# Redesigning a minibinder for a bacterial DUF736 protein

The target is a DUF736 domain-containing protein from bacteria.

Target sequence: MSTIIGTVRKNEDGSYRGNLKTLTVRAEIDIVPLDNPGPNGPHFRIFASTGFEAGAVWRKTSRTNGTPYLSFKLDAPELPQTLYGNMGRQPGQDDEDVLCLIWSRD

Starting minibinder sequence: SDFSDMSLSEVEEELNKVFSEHYKTPEQLFDIMEALDENGEEPDEETEKKLEELDEQNDENHDLIQELMELMAKAMSS

Co-folded model of the target and the binder:
């Protein structure tokens, strides 16, 4: 079953701000665009409110429908392993600027 | 799409299937991309082909997951 582990909102400058919420993790995060990303990314860095760099985000475009989306990586000492996933619109709401981090385990 | 006629349990089953078949795709894609970026390397033809395949799969999975999650939210709110 997939799990939403956080929610962010896009700012006017193209960054995102929000928080991670899991069973034990509650952290405010900023997703900040890189000025000169390499051709293979990453395109954003993820910072906790303490300034700790907790991950990265890649910009993707769906080849099926041309819709842009984001993929994320989270890596921090509190995590038992690096978390990977995609970011998509939060289900059940109309604001396209609100994204959720979708993590799944199997 | 004909997903709109599915029950909540059927939507959940499809979502679980997508995740169980493809949950490692983002990790595989990012591992390759990060290695190339770290080394300043251009991918060779085989690596480019694998990146394209993983990219396409990740895109399809994202689209399916997004659609199924929207259906779950609608079913739970009604």

Every structure and every effect on binding described here is computed rather than measured.

## Variant 1: H62V

H62V, in the binder's second helix, is predicted to weaken binding. The original histidine rests against Y69 on a target strand, while the valine variant cannot be placed reliably on the target. A short, branched side chain may be a poor substitute for the ring, but there are no dependable new contacts to confirm this. The starting design remains the running best.

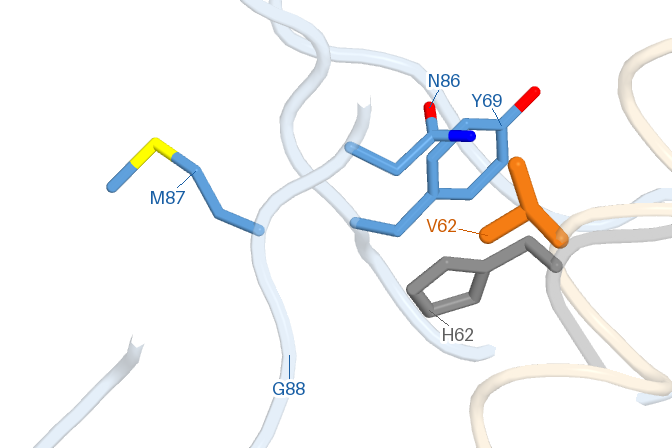
H62V is shown with the old side chain in gray, the new one in orange, and target residues Y69, N86, M87 and G88 in blue. Here and below, any dashes link polar atoms that lie close in one sampled model; some don't hold up in repeat predictions, and the text doesn't count them.

## Variant 2: N16K+L36P

With N16K+L36P, both in the first helix, predicted affinity stays about level. Lysine replaces a hydrogen bond to the backbone of target M1 with simple contact, and proline gives up leucine's faint touch on target N40. Binder M33 also loses N40, while binder P26 meets target Y84. These shifts may offset each other, and neither change is kept.

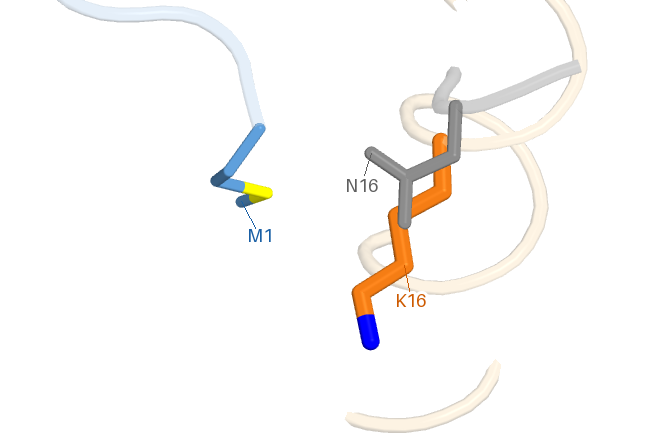
N16K is shown beside target M1.

## Variant 3: H62I

Predicted affinity falls with H62I. As with valine, histidine's contact with target Y69 gives way to an uncertain binding arrangement. An extra carbon is no remedy, which suggests that this position needs something other than a branched hydrocarbon. Histidine stays.

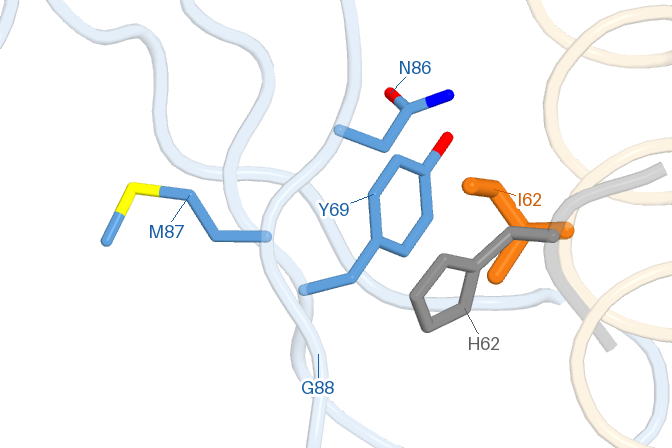
H62I is shown with target Y69, N86, M87 and G88.

## Variant 4: F30I

The F30I variant, altered in the first helix, is predicted to bind much more tightly. Phenylalanine lies against the target's strand residues W58, S71 and Y84. Isoleucine keeps W58 and Y84 but exchanges S71 for F72 and K73.

Elsewhere, binder L36 settles against target N40, binder H62 reaches target N86, and binder E70 forms a salt bridge with target R89. The smaller hydrophobic side chain probably fits this aromatic patch better and lets both helices seat more fully. This becomes the running best.

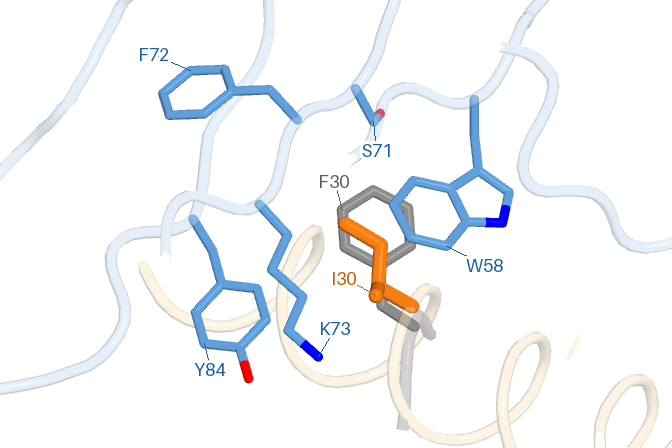
F30I is shown among target W58, S71, F72, K73 and Y84.

## Variant 5: H62F

Adding H62F lowers predicted affinity. Histidine touches target Y69 and N86, whereas phenylalanine leaves Y69 and spreads across N86, M87, G88 and I102. Binder D55 gains a hydrogen bond to target Y69, but binder D59 and D63 lose theirs to target Y69 and S62, respectively. Wider contact apparently cannot make up for losing the polar ring, and the change is dropped.

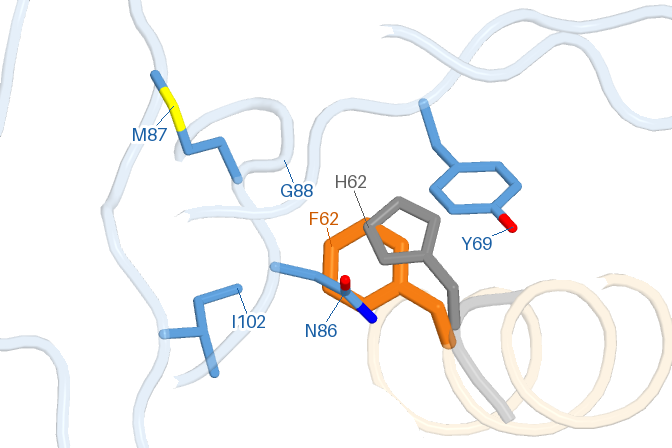
H62F is shown with target Y69, N86, M87, G88 and I102.

## Variant 6: P26N

P26N, in the first helix, makes predicted affinity fall sharply. Proline sits against target G85, and asparagine shifts to Y84. Binder S20 and H22 gain hydrogen bonds to the target, but binder N58 loses its bond to target N86. Binder I30 and E34 also lose close packing with target F72 and K73, respectively. Compact, rigid proline may suit the surface over a glycine, which has no side chain, and it is retained.

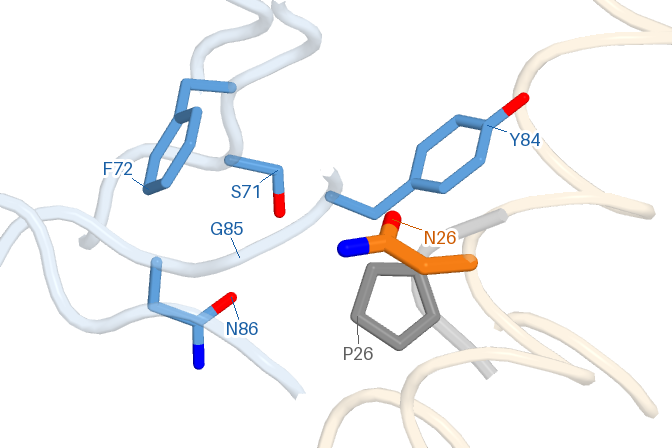
P26N is shown near target S71, F72, Y84, G85 and N86.

## Variant 7: H22N

Predicted affinity rises with H22N, another first-helix change. The histidine has no consistent contact with the target, and asparagine only grazes target N86. A smaller polar side chain may be easier to accommodate, though the contacts do not really explain the gain. H22N joins F30I in the running best.

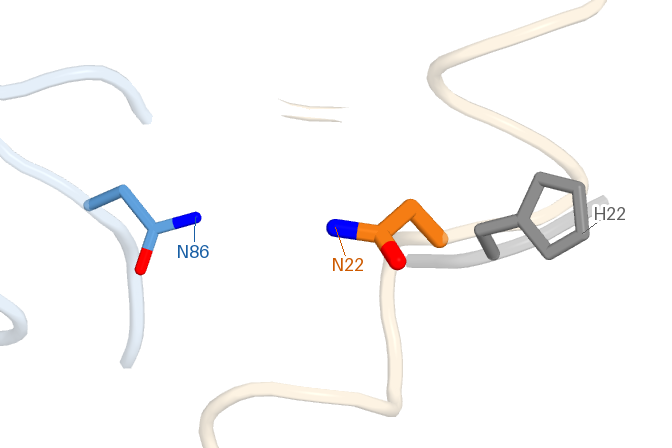
H22N is shown beside target N86.

## Variant 8: H62F

On the design carrying H22N, H62F is predicted to weaken binding. This time phenylalanine keeps histidine's partners, target Y69 and N86, and adds M87 and G88. Losing Y69 therefore cannot be the general explanation. Histidine's size or polarity may simply be a better match for the tyrosine and asparagine next to it, and the change is discarded.

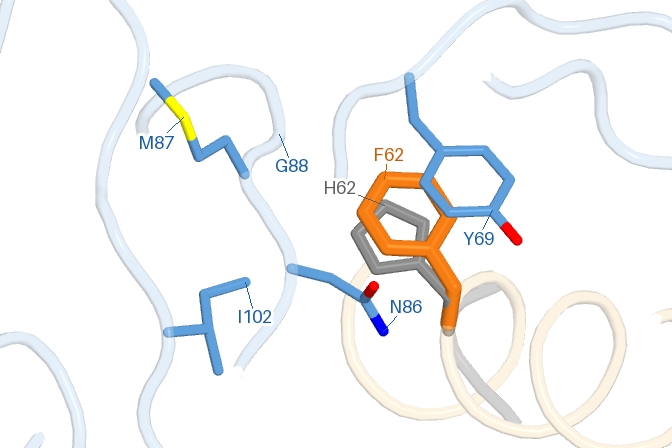
H62F is shown against target Y69, N86, M87, G88 and I102.

## Variant 9: P26N

With N22 now in the binder, the P26N variant is predicted to bind more weakly. Asparagine leaves target G85 for Y84 and hydrogen bonds to target S71 and N86, while binder N22 and Y23 gain bonds too. However, binder N58 loses its bonds to target Y69 and N86, and binder D63 loses its bond to target N65. Both P26N variants seem to buy first-helix contacts at the second helix's expense, so proline stays.

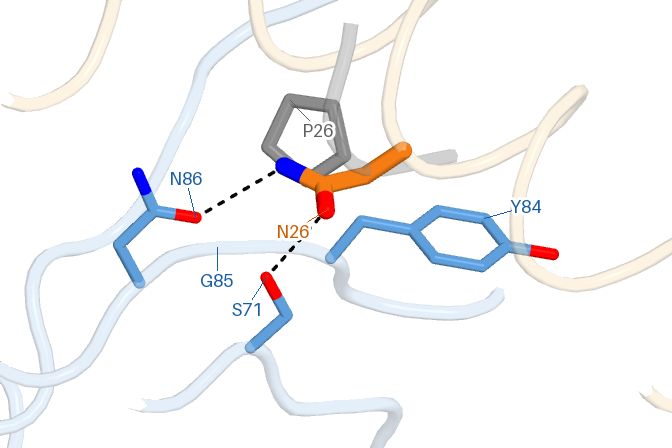
P26N is shown with target S71, Y84, G85 and N86.

## Variant 10: F19Q

F19Q, in the first helix, leaves predicted affinity essentially unchanged. Phenylalanine leans on target I102 and S104. Glutamine keeps S104 and trades I102 for contact and a hydrogen bond with target T3, while binder E70 picks up target P91. The polar gain may balance the hydrophobic loss. The change is not carried forward.

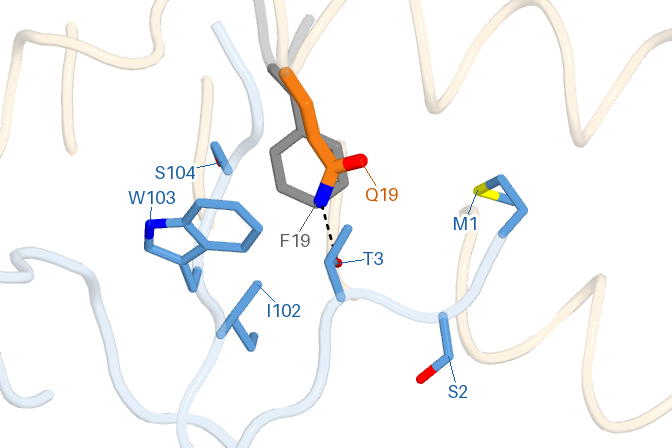
F19Q is shown with target M1, S2, T3, I102, W103 and S104.

## Variant 11: E52D

Predicted binding holds steady with E52D, in the second helix. In the running best, glutamate only brushes the target's loop residue R63, while the shorter aspartate forms a salt bridge with it. Such a pair may bring little net benefit, since both charges also interact well with water. The running best is unchanged.

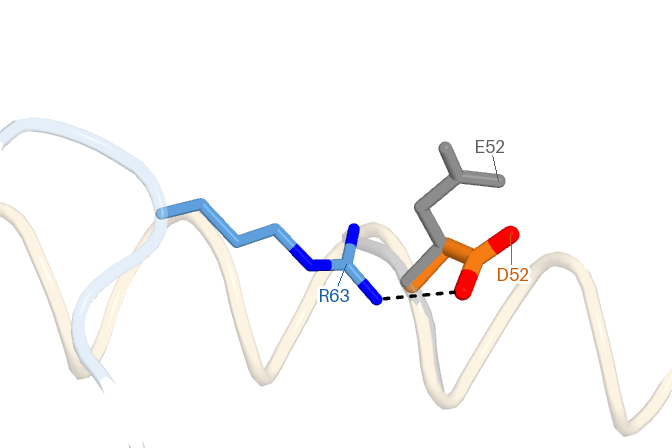
E52D is shown beside target R63.

## Variant 12: F19L+E52D

Together, F19L+E52D are predicted to strengthen binding. Leucine exchanges target I102 for T3 and stays against S104, to which its backbone now forms a hydrogen bond. Aspartate again pairs with target R63.

Because E52D alone makes little difference, the gain appears to need leucine, perhaps because its smaller side chain lets the backbone approach. Whether it also needs the aspartate is untested. Both changes enter the running best.

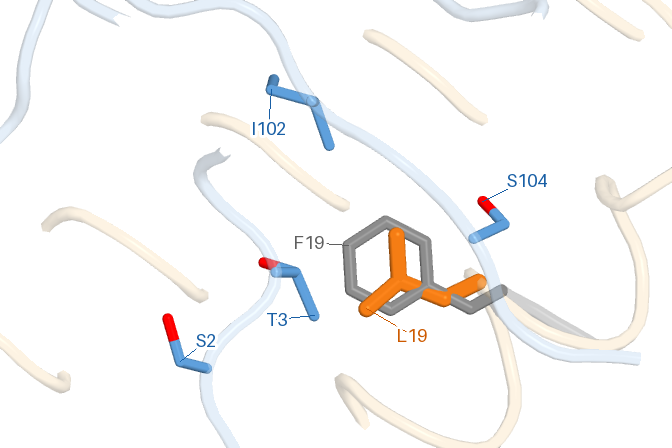
F19L is shown with target S2, T3, I102 and S104.

## Variant 13: H62F

When H62F is made on this updated design, predicted affinity falls. Phenylalanine again retains target Y69 and N86 and extends to M87 and G88, and binder P26 gains contact with target Y84. The added contacts do not explain the decline, but the result fits a preference for histidine's smaller, polar ring. Histidine is kept.

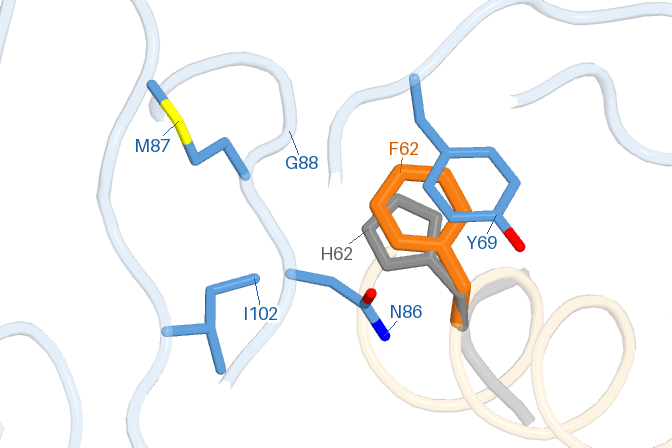
H62F is shown alongside target Y69, N86, M87, G88 and I102.

## Variant 14: D59F

The D59F variant, altered in the second helix, is predicted to bind more weakly. Aspartate nestles against target S62 and Y69, hydrogen bonding to Y69 and the backbone of R63. Phenylalanine touches target S62, N65, T67 and Y69, but its ring cannot make those bonds.

Binder D63 also loses its bonds to target S62 and N65, and binder H62 slips off Y69. New first-helix contacts with target K60 and S71 apparently fail to repay the damage to this polar network. Aspartate stays.

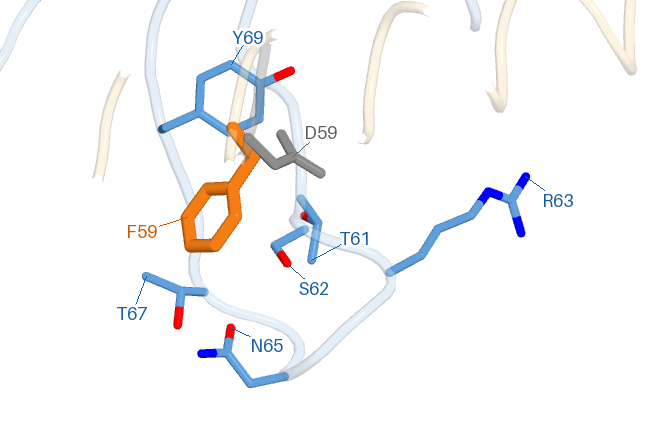
D59F is shown with target T61, S62, R63, N65, T67 and Y69.

## Variant 15: M33K

M33K, in the first helix, has little effect on predicted affinity. Methionine touches target N40 and W58, while lysine keeps only N40. This position's contact with the tryptophan thus seems dispensable, perhaps because binder I30 and E34 also cover it. The change is not adopted.

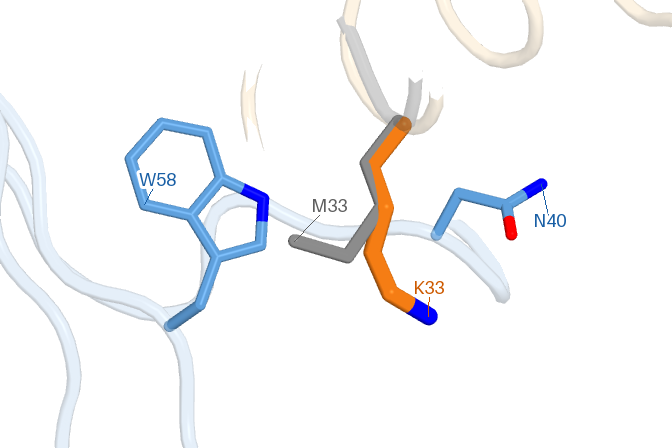
M33K is shown near target N40 and W58.

## Variant 16: M33H

With M33H, the design is predicted to bind about as tightly as the running best. Histidine preserves methionine's contacts with target N40 and W58 and adds a hydrogen bond to N40. That bond may merely replace one to water, and methionine remains.

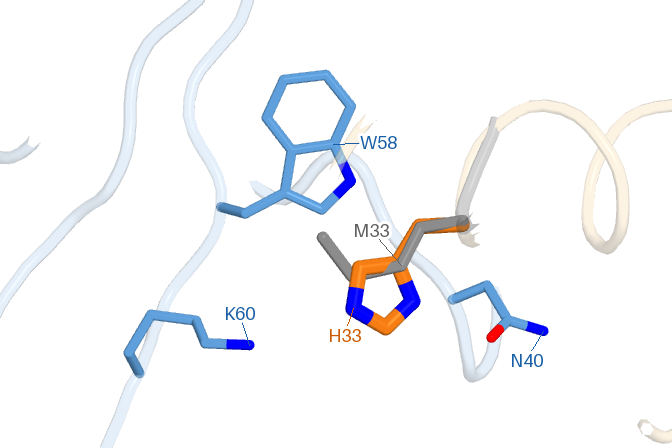
M33H is shown with target N40, W58 and K60.

## Variant 17: N39K+E70N

N39K+E70N, one change in each helix, leaves predicted affinity about where it was. Binder position 39 has no lasting target contact with either residue. At position 70, asparagine loses the salt bridge to target R89, keeps the hydrogen bond to the G92 backbone and gains contact with P91. The trade looks roughly even, and neither change is kept.

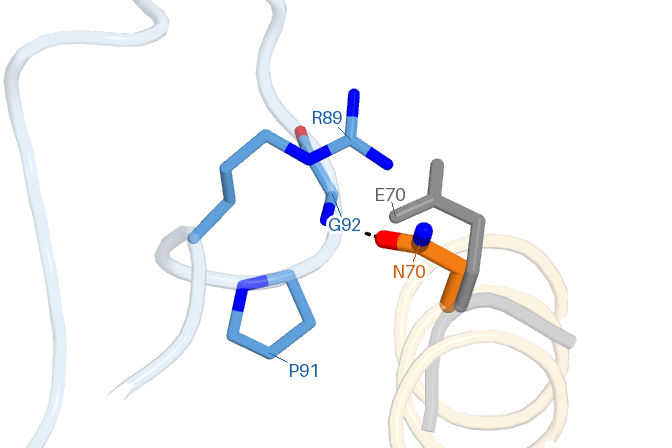
E70N is shown with target R89, P91 and G92.

## The final design

The best design overall is variant 12, which carries F19L+H22N+F30I+E52D and is predicted to bind much more tightly than the starting design.

Final sequence: SDFSDMSLSEVEEELNKVLSENYKTPEQLIDIMEALDENGEEPDEETEKKLDELDEQNDENHDLIQELMELMAKAMSS

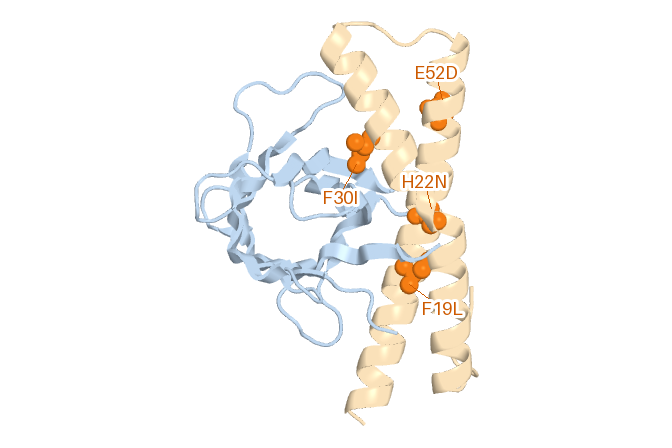
The final complex is shown with the target in pale blue, the binder in pale orange, and the side chains that differ from the start as orange spheres.

## What this target wants from a binder

On the binder's first helix, the predictions favor compact hydrophobic side chains. The clearest case is isoleucine at 30, against target W58, K73 and Y84, with binder E34 forming a salt bridge nearby. They also favor proline at 26 over target G85, leucine at 19 beside target T3 and S104 (tested only with binder D52), and asparagine over histidine at 22.

On the second helix, they favor a polar network: binder N58, D59, H62 and D63 engage target Y69, N86 and the stretch from S62 to N65. Binder I65 and M69 add hydrophobic contact with target I102, though neither is varied here.

The changes to avoid, by these predictions, are valine, isoleucine or phenylalanine at binder position 62, phenylalanine at 59 and asparagine at 26. Positions 33, 39 and 70 appear tolerant of the changes tried. Extra contacts alone do not reliably raise predicted affinity, so the modelled preference is for a snug hydrophobic fit that leaves the polar network intact.